The target was an HTH HARE-type domain-containing protein from Mycoplasmatota, possibly a single domain of it, with the sequence: MEKQKNEYKTLLDVAQEILDKRLKMDFTKLFDQVKKVLFDRWREEIDASVDDETILLKKRGELYRLLTVDGRFFHNADGTWTTKRPEFIRN

The starting binder was a 117-residue nanobody with the sequence: QLQLVESGGGLVQAGGSMRLSCAASGFSNIFRMGWHRQAPGKQRELVAKIYRERTYYDDSVKGRFTISRDNTKNTVYLQMNSLKVEDTAVYYCAALVREGGRYNAYWGQGTQVTVSS

Backbone model:
């Protein structure tokens, strides 16, 4: 496998990739990183008449809702998010 | 200073062709350009847009209209073939411009396209 191609990543795919590199993140910081990856794509897909603030508000809410129902993501007691299972230990 | 100027509209018979141009001046960071139209009594709707080498067309115009861009002149074109009376509208050029960490939309004043039967 000399070449990797990932042509369309979902909100949760991007969030997982970001969180996989870290122990945990605040939601606001997580969304900021997701935005850096996806914002240009959202601007391409969504009509020019919809302003940046509206897009970001909707995508932020969508990300939070999806994190709460997807089994890849865990919400820590301190309010941060992670993909690391608390009871699973790896050597 | 910052301007979008449409040209090329007018009266054409059904089945005919027409080419619209939109010249963008004063912009240095145009992200995406496109065309919208507004028919009498209807809301403005997207017709076509171009971002880098990717194009999008509304289903009602796909196969008949072609959007293209000349980056050396910051100009976008809409070639309209096989025109129908339903294509009658004011056509607006739109540019989405990246300015720092945000995008701003700019609109031309519009050019009338009238397709007669």
């Amino acid at each position: 496998m000399e070449k990797q191609k990932n042509e369309y990543k979902t909100l949760l795919d991007v969030a997982q990739e970001i969180l996989d590199k870290r122990l945990k993140m605040d939601f606001t910081k997580l969304f900021d990183q997701v935005k850096k990856v996806l914002f240009d794509r959202w601007r391409e897909e969504i009509d020019a008449s919809v302003d940046d603030e509206t897009i970001l508000l909707k995508k932020r809410g969508e990300l939070y809702r999806l994190l709460t129902v997807d089994g890849r993501f865990f919400h820590n007691a301190d309010g941060t998010w992670t993909t690391k299972r608390p009871e699973f230990i790896r050597n | 200073q910052l301007q979008l100027v449409e040209s090329g509209g007018g009266l054409v018979q059904a089945g005919g062709s027409m080419r619209l141009s939109c010249a963008a001046s004063g912009f240095s960071n145009i992200f995406r350009m496109g065309w919208h139209r507004q028919a009498p009594g209807k809301q403005r709707e997207l017709v076509a847009k171009i971002y880098r080498e990717r194009t999008y067309y509304d289903d009602s115009v796909k196969g008949r209209f072609t959007i293209s861009r000349d980056n050396t002149k910051n100009t976008v074109y809409l070639q309209m073939n096989s025109l129908k009376v339903e294509d009658t509208a004011v056509y607006y050029c739109a540019a989405l411009v990246r300015e720092g960490g945000r995008y701003n939309a700019y609109w031309g004043q519009g050019t009338q396209v009238t397709v007669s039967s």

Residues are numbered sequentially along each chain, not by an antibody scheme. All structures and binding effects described here were computed, and none is an experimental result.

The site was an acidic stretch of the target, with Phe39, Asp40, Arg43, Glu44, Glu45, Asp52 and Glu53 in helices and Ile46 to Ser49 in a loop. The nanobody's first two complementarity-determining regions, CDR1 and CDR2, gathered around target Glu44, while CDR3 reached target Phe39, Asp40, Arg43, Ala48 and Asp52. From the framework, His36 hydrogen-bonded to target Asp47, and Trp107 rested against target Ala48 and Ser49.

## Round 1: positions 49 and 51

The Lys49→His + Tyr51→Phe variant looked, in the prediction, like a better binder than the starting design. In CDR2, Lys49 had hydrogen-bonded to the backbone of target Glu44, whereas His49 only grazed that residue. Phe51 lay against target Glu44 as the tyrosine had, suggesting that this contact needed no hydroxyl. The contacts did not explain the gain. Both mutations were carried forward.

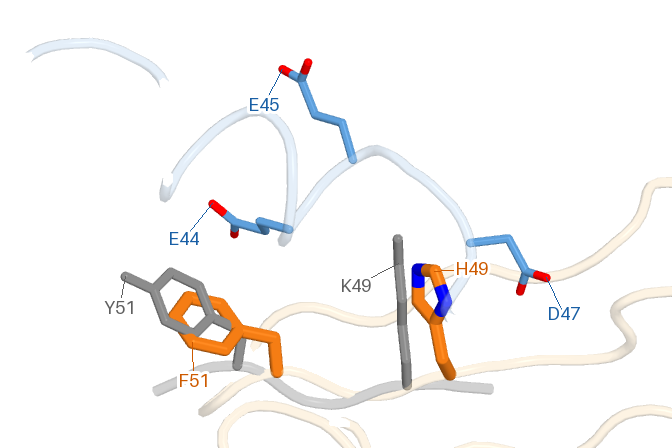
Lys49→His + Tyr51→Phe, with old side chains in gray, new ones in orange, and target Glu44, Glu45 and Asp47 in blue. The close-ups each come from a single predicted structure, whose polar contacts are dashed; the discussion ignores those that don't recur across predictions.

## Round 2: positions 98 and 102

For Arg98→Asn + Arg102→Gln, predicted binding moved steeply downward from the best design so far. These CDR3 arginines had formed salt bridges with target Asp40 and Glu53, respectively, and the variant could not be placed reliably. Shorter, neutral amides probably could not replace that charge pairing.

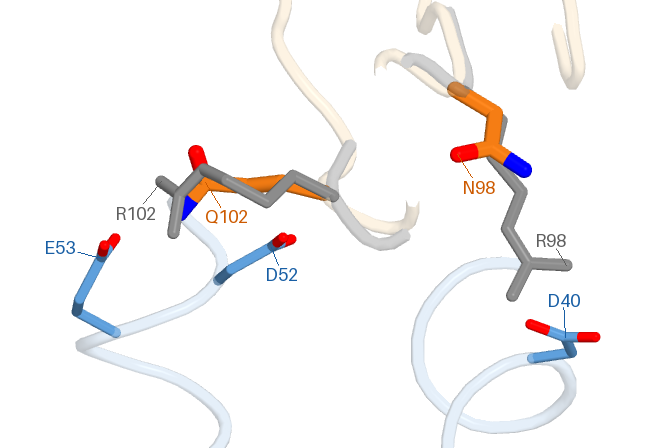
Arg98→Asn + Arg102→Gln, overlaid on the earlier pose, near target Asp40, Asp52 and Glu53.

## Round 3: positions 51 and 101

The result for Phe51→Ile + Gly101→Gln was that modelled binding deteriorated sharply. Phe51 had lain against target Glu44, while Gly101 in CDR3 had only brushed target Phe39. No dependable complex emerged. Losing the flat ring, losing glycine's backbone freedom, or both might have been responsible.

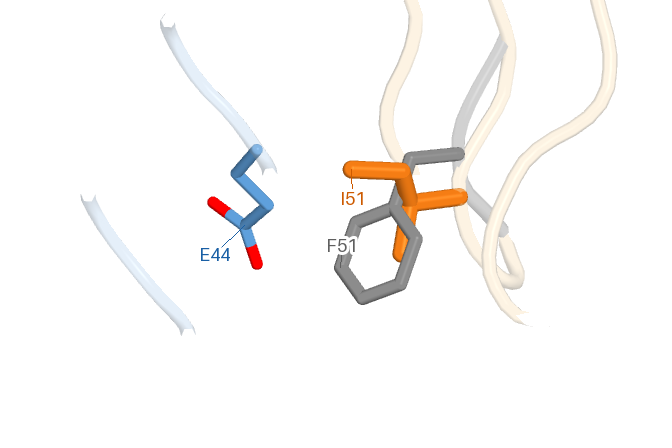
Phe51→Ile beside target Glu44.

## Round 4: positions 32 and 102

Following Arg32→Trp + Arg102→Lys, the target was expected to be bound far more weakly than by the best design so far. Arg32 in CDR1 had hydrogen-bonded to the backbone of target Arg43, Glu44 and Ile46. The new contacts were uncertain, but tryptophan may have been too bulky there. Lysine kept the charge that had paired with target Glu53, though with less reach.

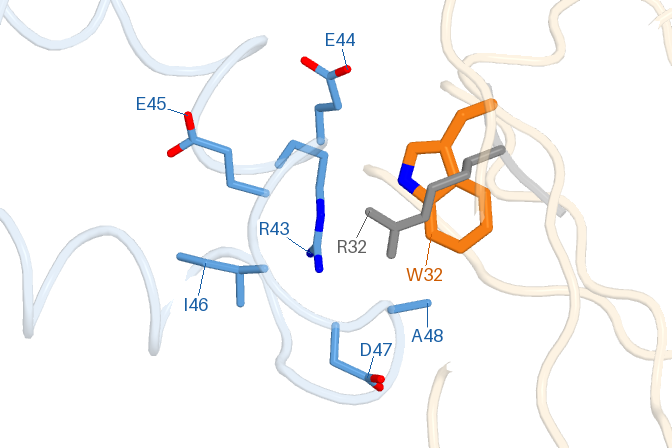
Arg32→Trp beside the target segment from Arg43 to Ala48.

## Round 5: positions 96 and 103

With Leu96→Ile + Tyr103→Leu present, the binder's predicted hold loosened greatly, leaving its position unresolved. In CDR3, Leu96 had touched target Arg43 and Ala48. Tyr103 had nestled against target Phe39, Arg43 and Asp52, hydrogen-bonding to Asp40 and, through the backbone, to Asp52. Leucine lacks both ring and hydroxyl, a plausible cause, although the altered branching at position 96 could have contributed.

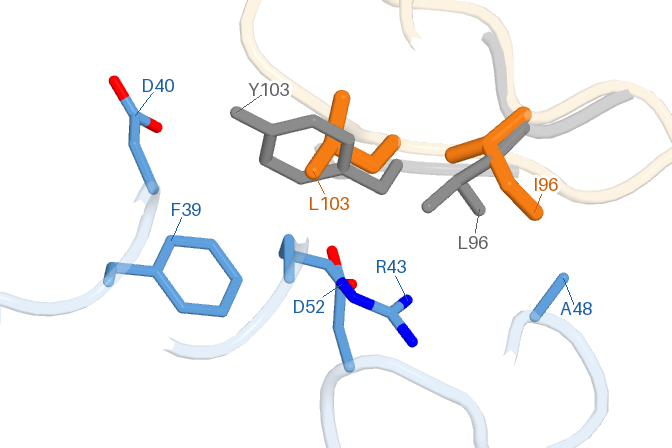
Leu96→Ile + Tyr103→Leu, overlaid on the earlier pose, near target Phe39, Asp40, Arg43, Ala48 and Asp52.

## Round 6: positions 49 and 54

His49→Tyr + Arg54→Tyr, compared with the best design so far, was predicted to reduce affinity severely. His49 had made only glancing contact with target Glu44, but Arg54, also in CDR2, had formed a salt bridge with it. The variant had no convincing placement, perhaps because it gave up that charge while adding bulk nearby.

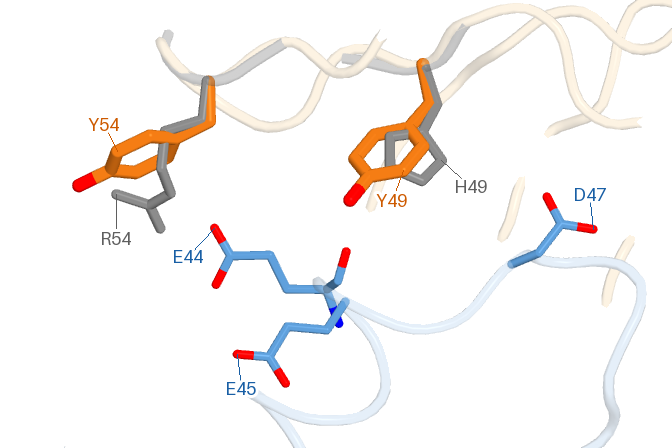
His49→Tyr + Arg54→Tyr on the earlier pose, near target Glu44, Glu45 and Asp47.

## Round 7: positions 31 and 51

The Phe31→Glu + Phe51→Val variant looked like a far worse binder in the model. Phe31 in CDR1 had rested on target Arg43 and Glu44, and Phe51 on the same glutamate. Aromatic rings can cover the hydrocarbon stems of such charged residues. The new arrangement was undetermined, but removing this cover and bringing an acid to an acidic surface were both likely costs.

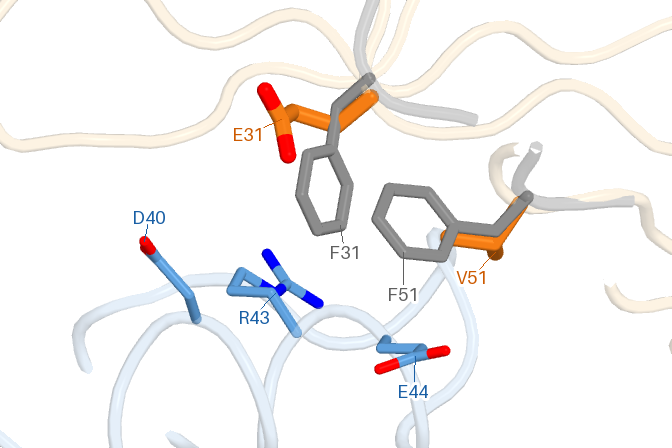
Phe31→Glu + Phe51→Val on the earlier pose, near target Asp40, Arg43 and Glu44.

## Round 8: positions 32 and 51

For Arg32→Glu + Phe51→Lys, the direction of computed binding was strongly downward, with no trustworthy complex. A charged glutamate side chain cannot donate the hydrogen bonds that Arg32 had offered the target backbone. Lysine might in principle have attracted target Glu44, but it replaced the ring resting there.

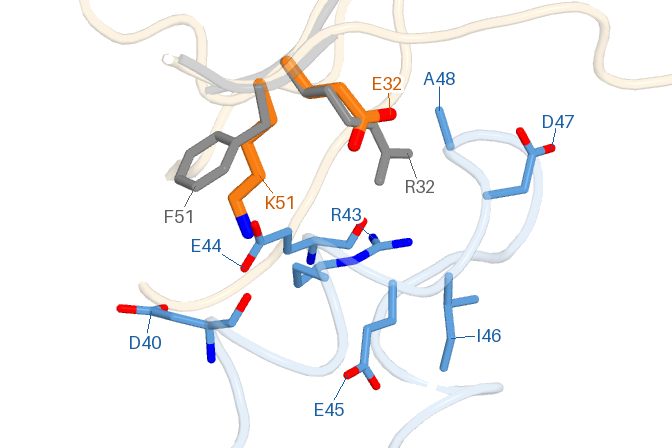
Arg32→Glu + Phe51→Lys on the earlier pose, near target Asp40 and Arg43 to Ala48.

## Round 9: positions 31 and 102

The finding for Phe31→Trp + Arg102→Pro was a large deterioration in predicted binding. Tryptophan kept an aromatic ring at the position facing target Arg43 and Glu44, albeit a larger one. Proline could not pair with target Glu53 and may have distorted CDR3. Neither size nor loop shape could be confirmed as the cause, since the variant's placement was unreliable.

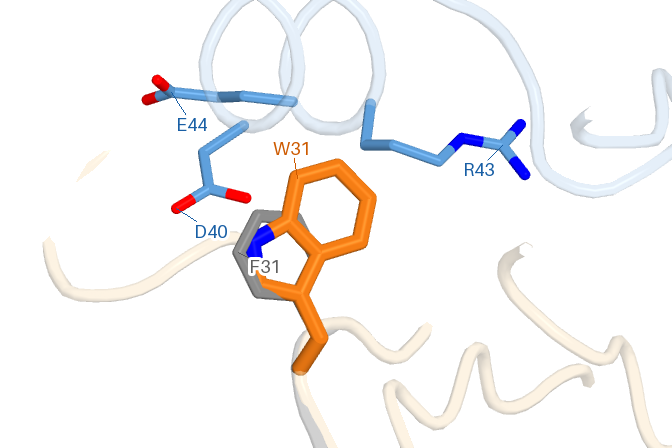
Phe31→Trp on the earlier pose, near target Asp40, Arg43 and Glu44.

## Round 10: positions 32 and 54

After Arg32→Val + Arg54→Tyr, the target was predicted to be bound much less well, in no clear orientation. Valine's side chain cannot hydrogen-bond to the target backbone, and tyrosine cannot sustain the salt bridge to target Glu44. Arg54→Tyr had also fared badly in round 6, though in neither round was it tested alone.

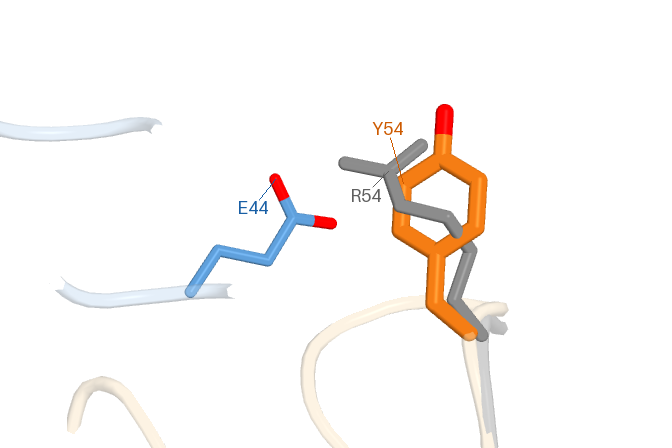
Arg54→Tyr on the earlier pose, beside target Glu44.

## Round 11: positions 51 and 102

When Phe51→Ile + Arg102→Pro was present, the modelled hold on the target slackened drastically. The pair removed the ring against target Glu44 and the charge opposite target Glu53, and no new contacts could be assigned. Each mutation had already done poorly with another partner, so either or both may have been harmful.

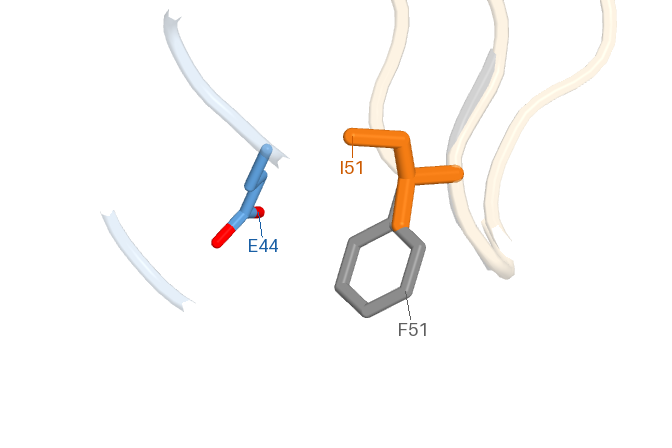
Phe51→Ile on the earlier pose, beside target Glu44.

## Round 12: positions 31 and 32

Phe31→Leu + Arg32→Glu was predicted to reduce affinity relative to the best design so far. The drop was clear, though less severe than in round 8, which shared Arg32→Glu. Leucine might have retained some packing against target Arg43 and Glu44 while glutamate forfeited the backbone hydrogen bonds, but the structure was too uncertain to tell.

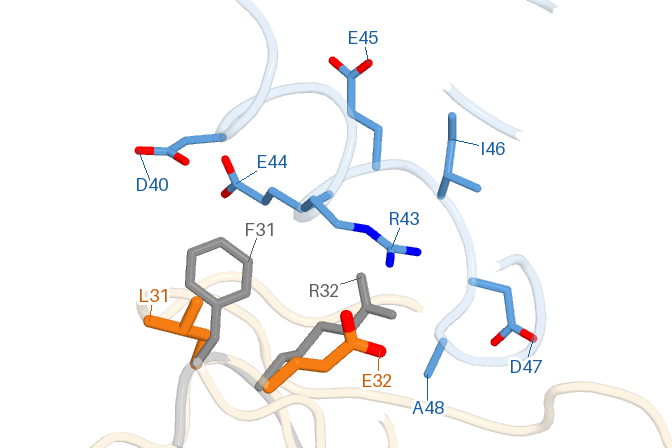
Phe31→Leu + Arg32→Glu on the earlier pose, near target Asp40 and Arg43 to Ala48.

## Round 13: positions 54 and 105

The Arg54→Lys + Ala105→Arg variant appeared, as computed, to be a much poorer binder, and it lacked a credible bound geometry. Lysine preserved the charge facing target Glu44 but not arginine's forked hydrogen-bonding group. Ala105 in CDR3 had sat against target Ala48, where a long arginine may not have fitted.

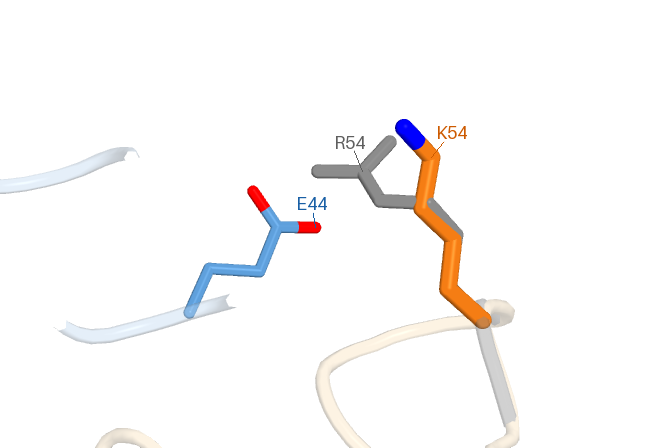
Arg54→Lys on the earlier pose, beside target Glu44.

## Round 14: positions 31 and 54

With Phe31→Arg + Arg54→Phe, predicted binding fell steeply. The mutations swapped the ring that had covered target Arg43 and Glu44 with the charge that had paired with Glu44. Net charge was unchanged, yet no well-defined complex resulted, suggesting that the location of each group mattered.

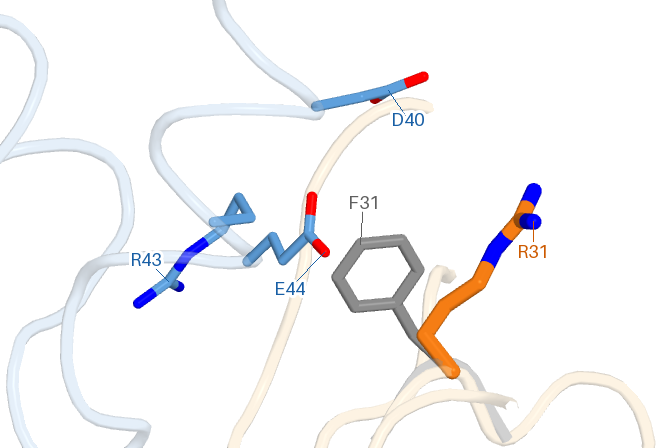
Phe31→Arg on the earlier pose, near target Asp40, Arg43 and Glu44.

## Round 15: positions 31 and 54

The outcome for Phe31→Asp + Arg54→Ser was that expected binding worsened greatly. Short polar side chains replaced both the packing ring and the salt bridge at target Glu44. The new contacts could not be established, but aspartate may also have been repelled by the target's nearby acids.

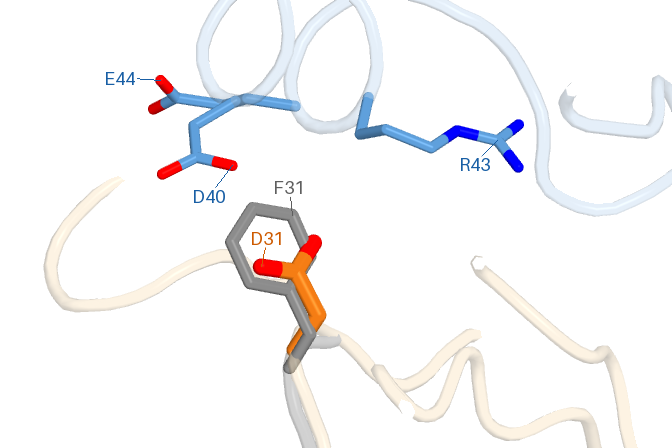
Phe31→Asp on the earlier pose, near target Asp40, Arg43 and Glu44.

## Round 16: positions 31 and 103

Following Phe31→Ile + Tyr103→Leu, the target was predicted to be bound far worse than by the best design so far, still that of round 1. Both rings had contacted target Arg43, and Tyr103 had hydrogen-bonded to target Asp40. The aliphatic replacements yielded no reliable complex, implying that hydrophobicity alone was insufficient at one or both positions.

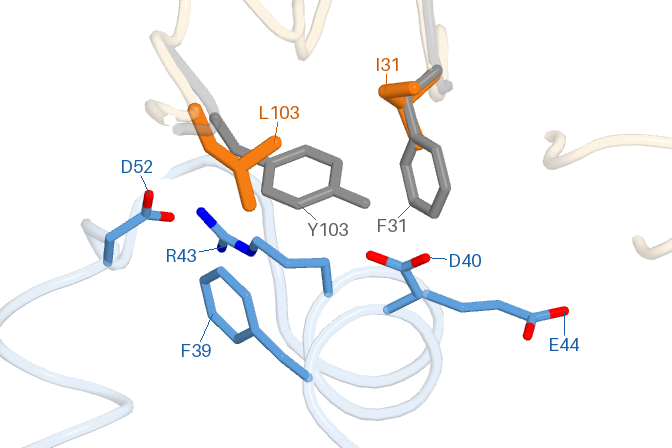
Phe31→Ile + Tyr103→Leu on the earlier pose, near target Phe39, Asp40, Arg43, Glu44 and Asp52.

## Round 17: positions 32 and 101

With Arg32→His + Gly101→Asp present, the binder's predicted hold tightened greatly, and both mutations were kept. His32 retained hydrogen bonds to the backbone of target Arg43 and Ile46, lost the one to Glu44, and settled against target Glu44, Asp47 and Ala48. The binder's His49 now hydrogen-bonded to the backbone of target Glu44 and leaned on target Asp47.

The compact imidazole at position 32 may have allowed a closer fit while still donating hydrogen bonds. Asp101, like the glycine, merely skimmed target Phe39, but it could have influenced the shape of CDR3, so neither mutation could be credited alone.

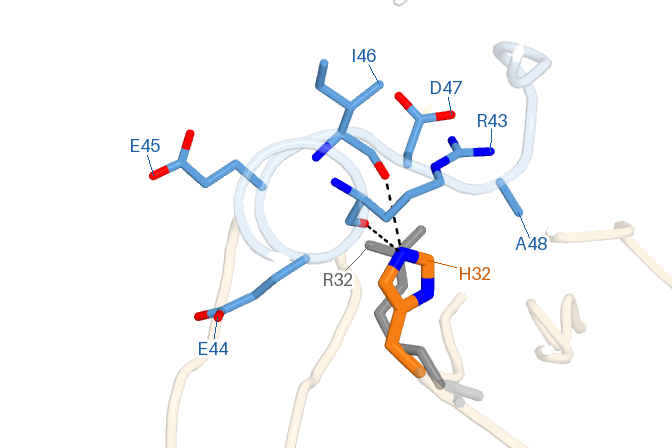
Arg32→His beside the target segment from Arg43 to Ala48.

## The resulting design and the target's preferences

The best design overall carried Arg32→His + Lys49→His + Tyr51→Phe + Gly101→Asp and had the sequence: QLQLVESGGGLVQAGGSMRLSCAASGFSNIFHMGWHRQAPGKQRELVAHIFRERTYYDDSVKGRFTISRDNTKNTVYLQMNSLKVEDTAVYYCAALVREGDRYNAYWGQGTQVTVSS

It was predicted to bind far better than the starting nanobody, although its interface was modelled with only moderate confidence.

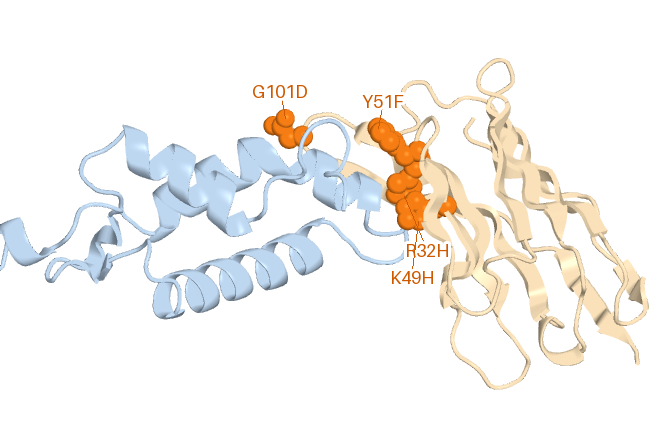
The final complex, with the target in pale blue, the binder in pale orange, and side chains differing from the start as orange spheres.

The predictions favored a binder that surrounded target Glu44, with phenylalanines at positions 31 and 51 for packing, Arg54 for a salt bridge and Tyr56 for a hydrogen bond. Histidines at positions 32 and 49 combined hydrogen bonds to the target backbone with packing against its loop. That loop was also met by the binder's His36, Leu46, Leu96, Trp107 and small Ala105. In CDR3, the favored design paired Arg98 and Arg102 with target Asp40 and Glu53, while Tyr103 supplied both a ring against target Phe39 and Arg43 and a hydrogen bond to target Asp40.

The predictions disfavored variants that traded the interface rings for aliphatic or charged side chains, replaced Arg54, Arg98 or Arg102, or put tryptophan, valine or glutamate at position 32. Even the variants with lysine at 54 or 102 fared poorly, while an acid was accommodated at the peripheral position 101. Because every mutation came with a partner, these preferences remained inferences, but they pointed to well-placed arginines, flat rings and compact hydrogen-bond donors more than to positive charge alone.